The target is a zinc finger CGNR domain-containing protein from Ktedonobacteraceae.

Target sequence: MEAACLDFFCSERRDYRGDGRVIEDRLKQPVWLEQFLTRWNLHIGSVPDQRVLEELSKLRSQLRRIVEHLNAGQHLSDEEIALLNDYLQAISFRHRLSRQENTYVLQEDALVKDWRWVQAEIVVSFVEVVSQSEPSRIKICENQQCRWIYYDESRGHSRRWCSPICANIMRVRHFRERQRNQNRQQDNIRQ

Starting minibinder: SLLEEAYRRSPRLRARLRRRGYTDAQARRALGAMSPLLSPEEIRGLSDDEIAQVVRHYYHHNA

The predicted pose of the binder on its target:
Amino acid sequence: MEAACLDFFCSERRDYRGDGRVIEDRLKQPVWLEQFLTRWNLHIGSVPDQRVLEELSKLRSQLRRIVEHLNAGQHLSDEEIALLNDYLQAISFRHRLSRQENTYVLQEDALVKDWRWVQAEIVVSFVEVVSQSEPSRIKICENQQCRWIYYDESRGHSRRWCSPICANIMRVRHFRERQRNQNRQQDNIRQ
Amino acid sequence: SLLEEAYRRSPRLRARLRRRGYTDAQARRALGAMSPLLSPEEIRGLSDDEIAQVVRHYYHHNA
């Protein structure tokens, strides 16, 4: 699954093999942000100022919190729906009919394509991804140092980690913890 | 690397990664870098989707 919201979550990178601290915020990298906007046809003719970057960062945090609730087995709350609607309802659209390759396409055009439109389109992408399946396939990697938001394409919706790499990291970590606990228990018995 | 060999031998895997937007060079670079982190037994058990996730993991965490 490729979606604007999933790429948007990739703007925050963590030290997934280390302490899990955020080591990179790609929203603050003009080249990354321009490539993201271009890929998803969200490019507008203005450069983001600090306020816009803070708003995008806030949106990322708000959507991540929603994914946390969904992964805990919850559905969207009334407050979460209201939050998403605040973004969606900030912009207006109109229909436009156009000709394309000897056929007709009905399009929806935003009346104003500004940074509020960019935020709304990211939210549209998120809602579309969340609504594709029950339960939702949008998940947070259970490696606490990683916590990458990914789309689970497995048949049984059963993935816990974003990739085999984090699955291996967690397998090794659990093995070492079991060995440490067994050694502690054996030491207590012998004493 | 064993992941690069799996990639080379599977047209289905190459097509899957192309559909996700990775060039051949990008896919091989990621698989070469990540193959040492998995044992040969682990690699043999991976589906095409799981191998494609290794490529996406590399570019998310290491690009």

All structures and binding outcomes here are computational estimates, and none has been measured.

The binder's L37 lies against target R17 and I165, its R56 rests on target W148, and its N62 grazes target Y16. What do L37->M, R56->W and N62->L do together?

Prediction: The mutant scores below its parent, the starting design, which stays. W56 adds target C10 and L62 rests on Y16, but M37 leaves R17, and binder R20 loses its salt bridge to target E153. Lost polar contacts may outweigh the added packing.

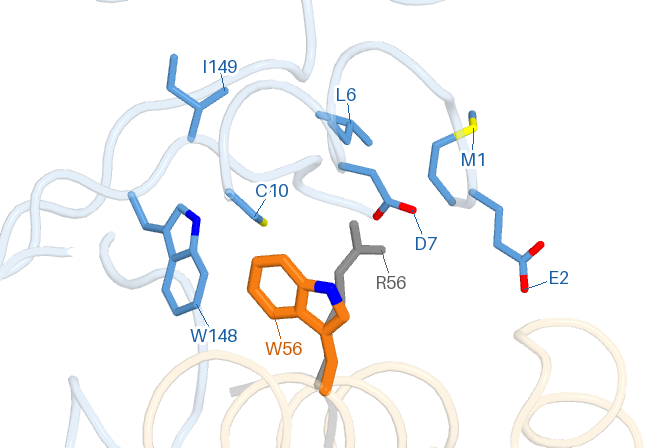
R56->W, with the old side chain gray, the new one orange, and target residues, including C10 and W148, blue. Only one of the repeated predictions is pictured each time, with dashes for its possible hydrogen bonds; the discussion ignores those that don't recur across predictions.

Binder L46 touches target P164, Q53 touches target S163, and V54 covers target P164 and I165. What follows from L46->D, Q53->K and V54->H?

Prediction: Predicted affinity is far lower, and the binder cannot be placed reliably. Charged and polar groups probably suit this largely nonpolar patch poorly, though no single substitution can be blamed.

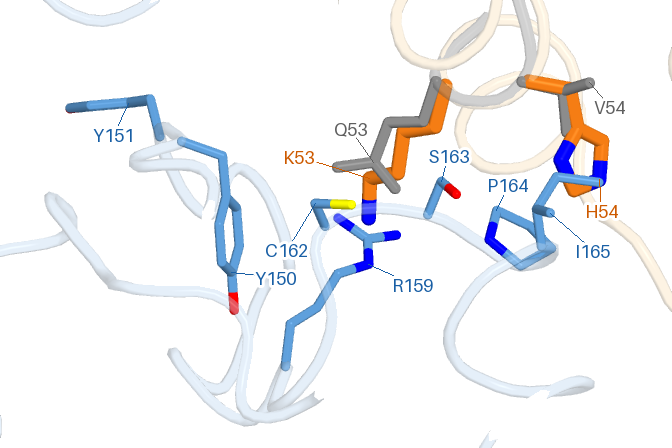
Q53->K and V54->H, laid onto the parent's pose near target S163, P164 and I165.

Binder E42 hydrogen-bonds to target N168 and forms a salt bridge with target R171. Does E42->Q matter?

Prediction: The predicted effect is neutral, and the parent stays. Q42 keeps the hydrogen bond without the charge, suggesting that the salt bridge contributes little.

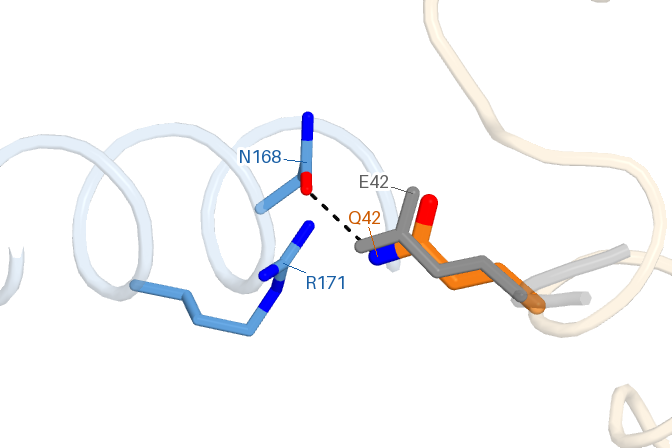
E42->Q beside target N168 and R171.

Binder H60 sits against target C10 and W148, with a backbone hydrogen bond to target R26. How does H60->W fare?

Prediction: The mutant is a poorer predicted binder. W60 retains C10 and R26 but loses W148, perhaps because the larger ring cannot settle where histidine does.

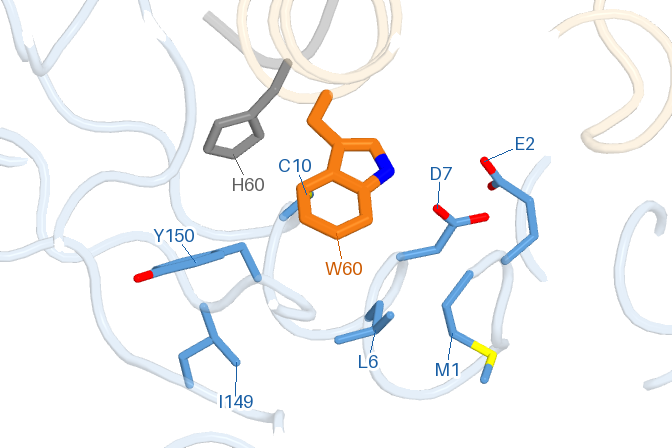
H60->W near target L6, D7 and C10.

What if E42->Q, at the binder's contact with target N168 and R171, comes with L46->H, in the loop resting on target P164?

Prediction: The mutant is predicted to bind more weakly. Q42 still bonds to N168, and H46 still meets P164. Since E42->Q alone is neutral, histidine is the likely cause, being a more polar partner for proline than leucine is.

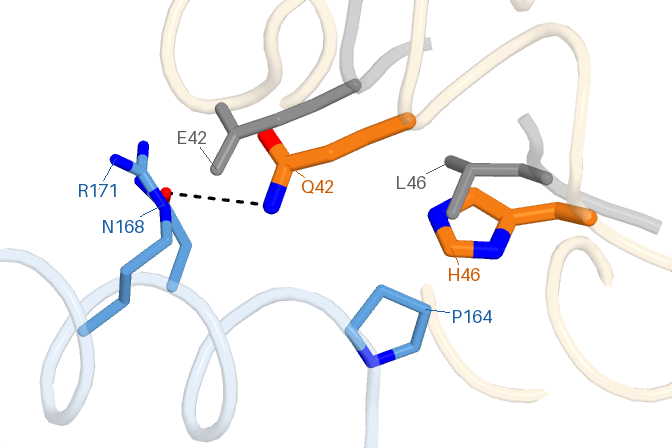
E42->Q and L46->H with target P164, N168 and R171.

How does E42->L compare, putting a hydrocarbon where the binder's glutamate bonds to target N168 and R171?

Prediction: It scores about level with the parent and is not kept. L42 leans on N168 and makes neither polar bond, so both appear dispensable.

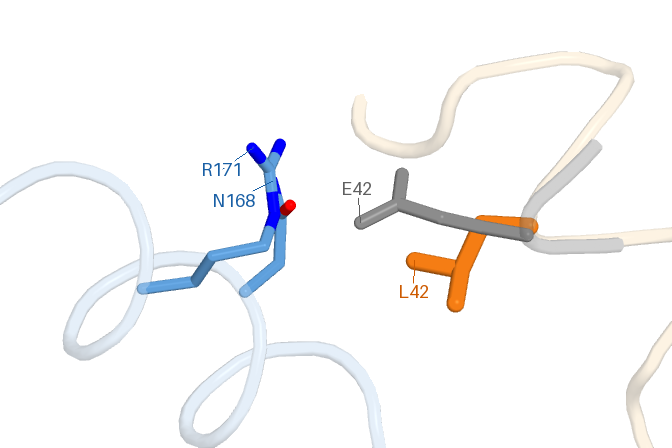
E42->L next to target N168 and R171.

Binder R20 pairs with target E153, and binder M34 touches target I165. What happens with R20->K and M34->Q?

Prediction: The predicted effect is negligible, so the parent remains. K20 preserves the salt bridge and Q34 still meets I165, which may explain the tolerance.

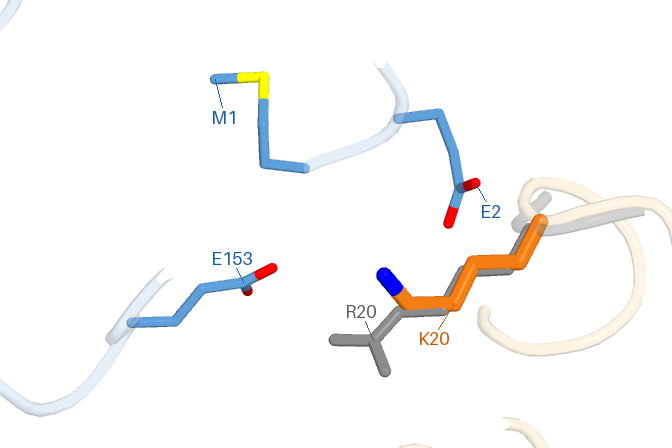
R20->K near target E2 and E153.

Binder S35 has no stable target contact, while E42 reaches target N168 and R171. What comes of S35->A with E42->A?

Prediction: Predicted affinity is essentially unchanged, and the parent stands. Neither alanine holds a target contact, again suggesting that little depends on side chain 42.

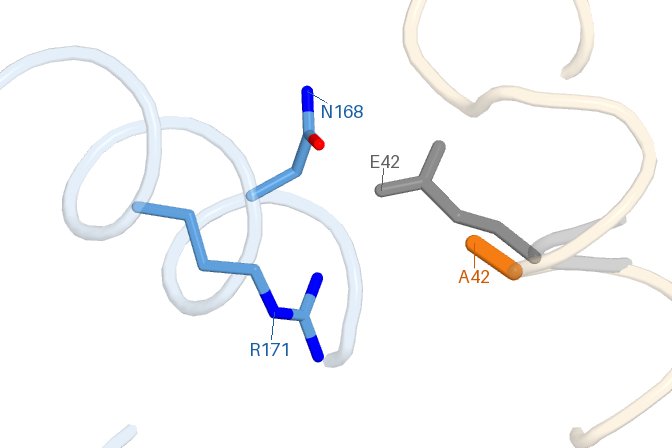
E42->A near target N168 and R171.

Binder L46 lies on target P164. What does L46->E do?

Prediction: The predicted effect is negative. E46 still touches P164, but binder L38 and E42 lose contacts with target N168. A charge against proline probably unsettles this loop.

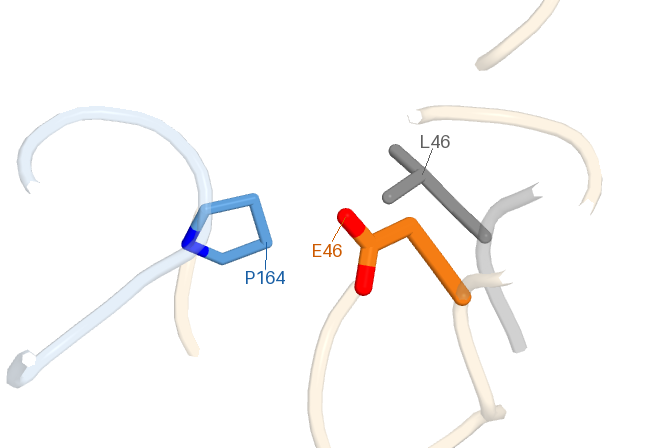
L46->E beside target P164.

Near the binder's C-terminus, N62 only brushes target Y16. What about N62->D?

Prediction: The mutant is predicted to bind more tightly and becomes the parent. D62 rests on Y16, hydrogen-bonds to it and forms a salt bridge with target R17. Aspartate is about the size of asparagine, so the gain likely comes from its charge.

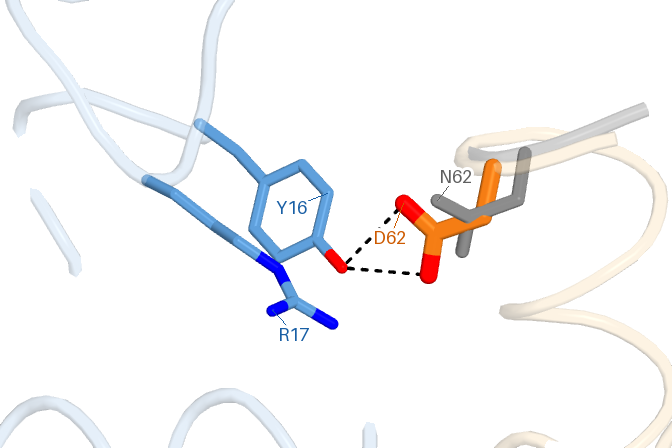
N62->D with target Y16 and R17.

Binder D49 sits against the like-charged target E153, while E50 touches target P164 and pairs with target R159. How do D49->F and E50->Q fare?

Prediction: The mutant scores below the parent. F49 meets E153 without repulsion, but Q50 leaves R159, and binder R20 loses its bonds to target E2 and R39. Those losses may outweigh the relief.

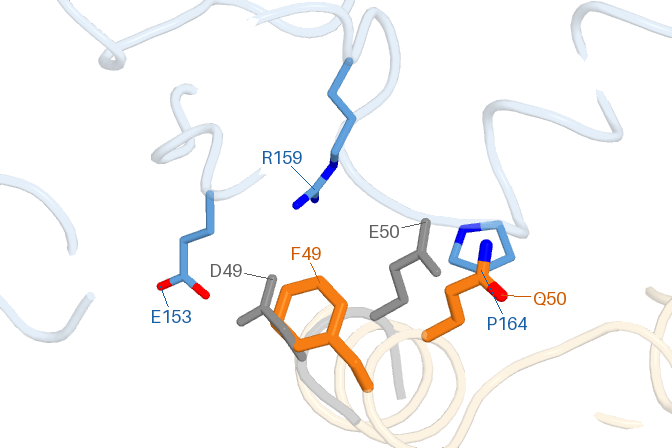
D49->F and E50->Q near target E153, R159 and P164.

Binder H60 lies against target C10 and W148, and H61 against target Y16 and W148. What results from H60->S with H61->F?

Prediction: Predicted affinity is lower. Both backbone hydrogen bonds survive and F61 adds target C146, but S60 loses C10. Serine may be too small, though the two substitutions cannot be separated.

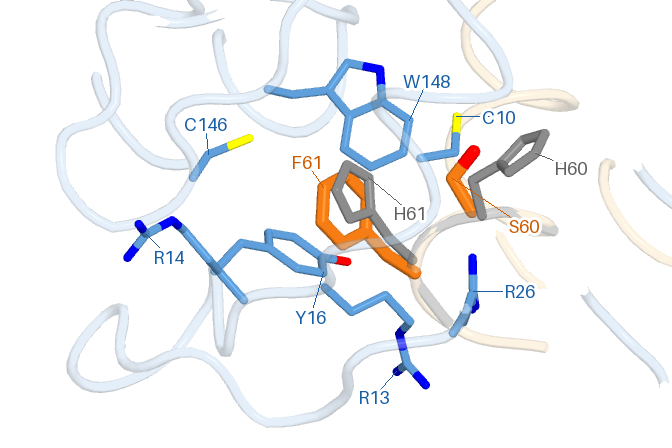
H60->S and H61->F among target C10, Y16, C146 and W148.

Binder R56 now pairs with target D7, bonds to the backbone of target L6 and touches W148. Binder H61 rests on target Y16 and W148. What do R56->V and H61->D bring?

Prediction: This is a far poorer predicted binder, with no dependable placement. Removing a salt bridge while putting a charge against aromatic rings is a plausible cause.

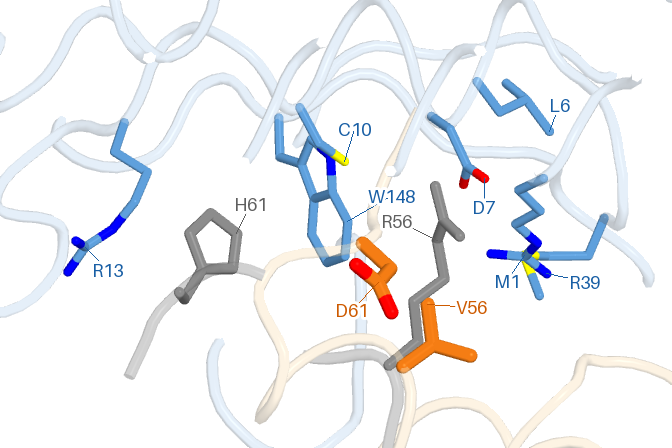
R56->V and H61->D, laid onto the parent's pose near target D7, R13 and W148.

In this parent, binder E42 contacts only target R171. Does E42->Q matter here?

Prediction: The mutant scores about the same and is not kept. Q42 exchanges the salt bridge for a hydrogen bond to target N168, apparently an even trade.

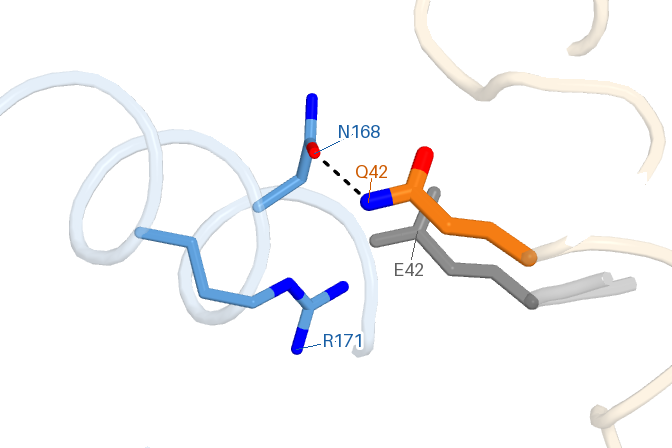
E42->Q with target N168 and R171.

Binder L37 lies against target R17 and I165. What if L37->E accompanies E42->Q, at the contact with target R171?

Prediction: The predicted effect is positive, and both substitutions carry forward. E37 keeps I165, forms a salt bridge with R17 and makes a backbone hydrogen bond to target N168. Q42 also bonds to N168, and binder R16 pairs with target E153. Since E42->Q alone is neutral, E37 probably supplies the gain by complementing R17's charge.

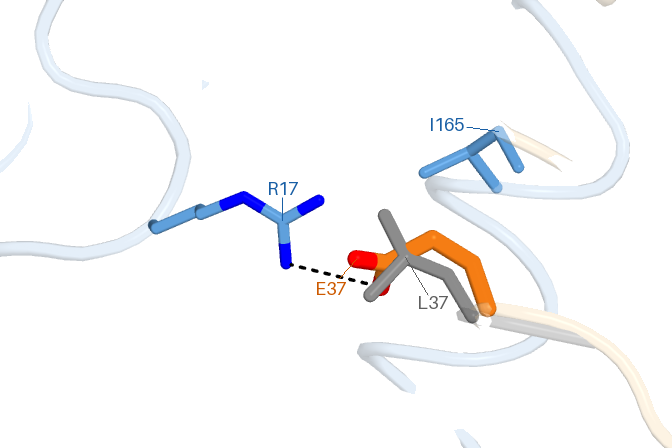
L37->E beside target R17 and I165.

Binder E50 contacts target R159 and P164, V54 touches target P164, and R56 bonds to target E2, L6 and D7. What follows from E50->Q, V54->I and R56->K?

Prediction: Predicted affinity is higher, and this mutant becomes the parent. Q50 keeps its packing without the salt bridge, I54 also reaches target I165, and K56 pairs with E2 while touching target W148. Binder Q53 gains a hydrogen bond to the backbone of target C162. Fuller nonpolar coverage may help, but no substitution is isolated.

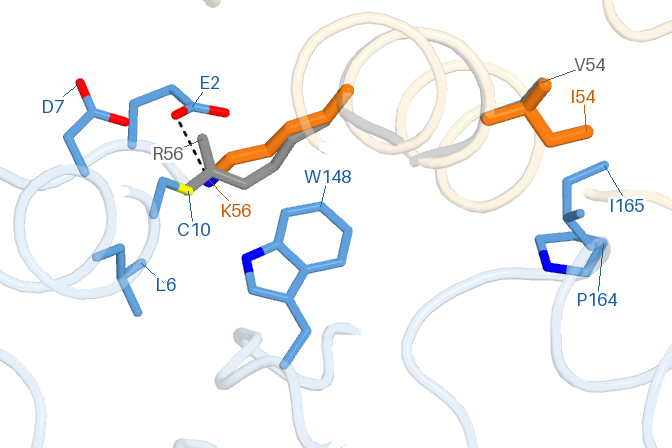
V54->I and R56->K with target E2, W148, P164 and I165.

Binder R16 pairs with target E153, and L38 nestles against target P164, I165 and N168. How do R16->K and L38->F compare?

Prediction: The mutant is predicted to bind more weakly, so the parent stays. K16 holds no lasting contact, and F38 loses N168. Lysine's shorter reach, phenylalanine's bulk or both could be responsible.

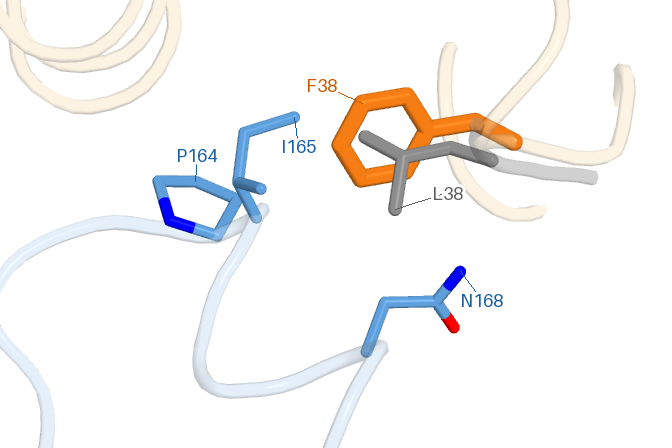
L38->F near target P164, I165 and N168.

The best design carries L37->E, E42->Q, E50->Q, V54->I, R56->K and N62->D. It scores far above the start, and its interface is confidently predicted.

Final minibinder: SLLEEAYRRSPRLRARLRRRGYTDAQARRALGAMSPELSPEQIRGLSDDQIAQIVKHYYHHDA

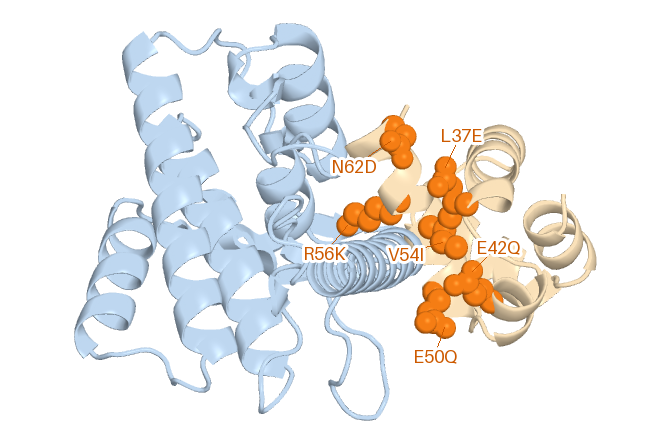
The final complex, with the target pale blue, the binder pale orange and the substituted side chains as orange spheres.

What, then, does this target want from a binder? The predictions favor aliphatic side chains over target P164 and I165: leucine at binder positions 38 and 46, and isoleucine or valine at 54. They favor acids at binder 37 and 62, near target R17 and Y16, although only E37 pairs with R17 in the final model. Basic residues at binder 16, 20 and 56 complement target E2 and E153, while histidines at 57, 60 and 61 fit the surface around target Y16, C10 and W148. Binder position 42 is permissive.

The predictions disfavor polar or charged residues at binder 46 and tryptophan at 60. Less certainly, because they come only in combinations, they also disfavor phenylalanine at 38, histidine at 54, serine at 60, and valine at 56 together with aspartate at 61.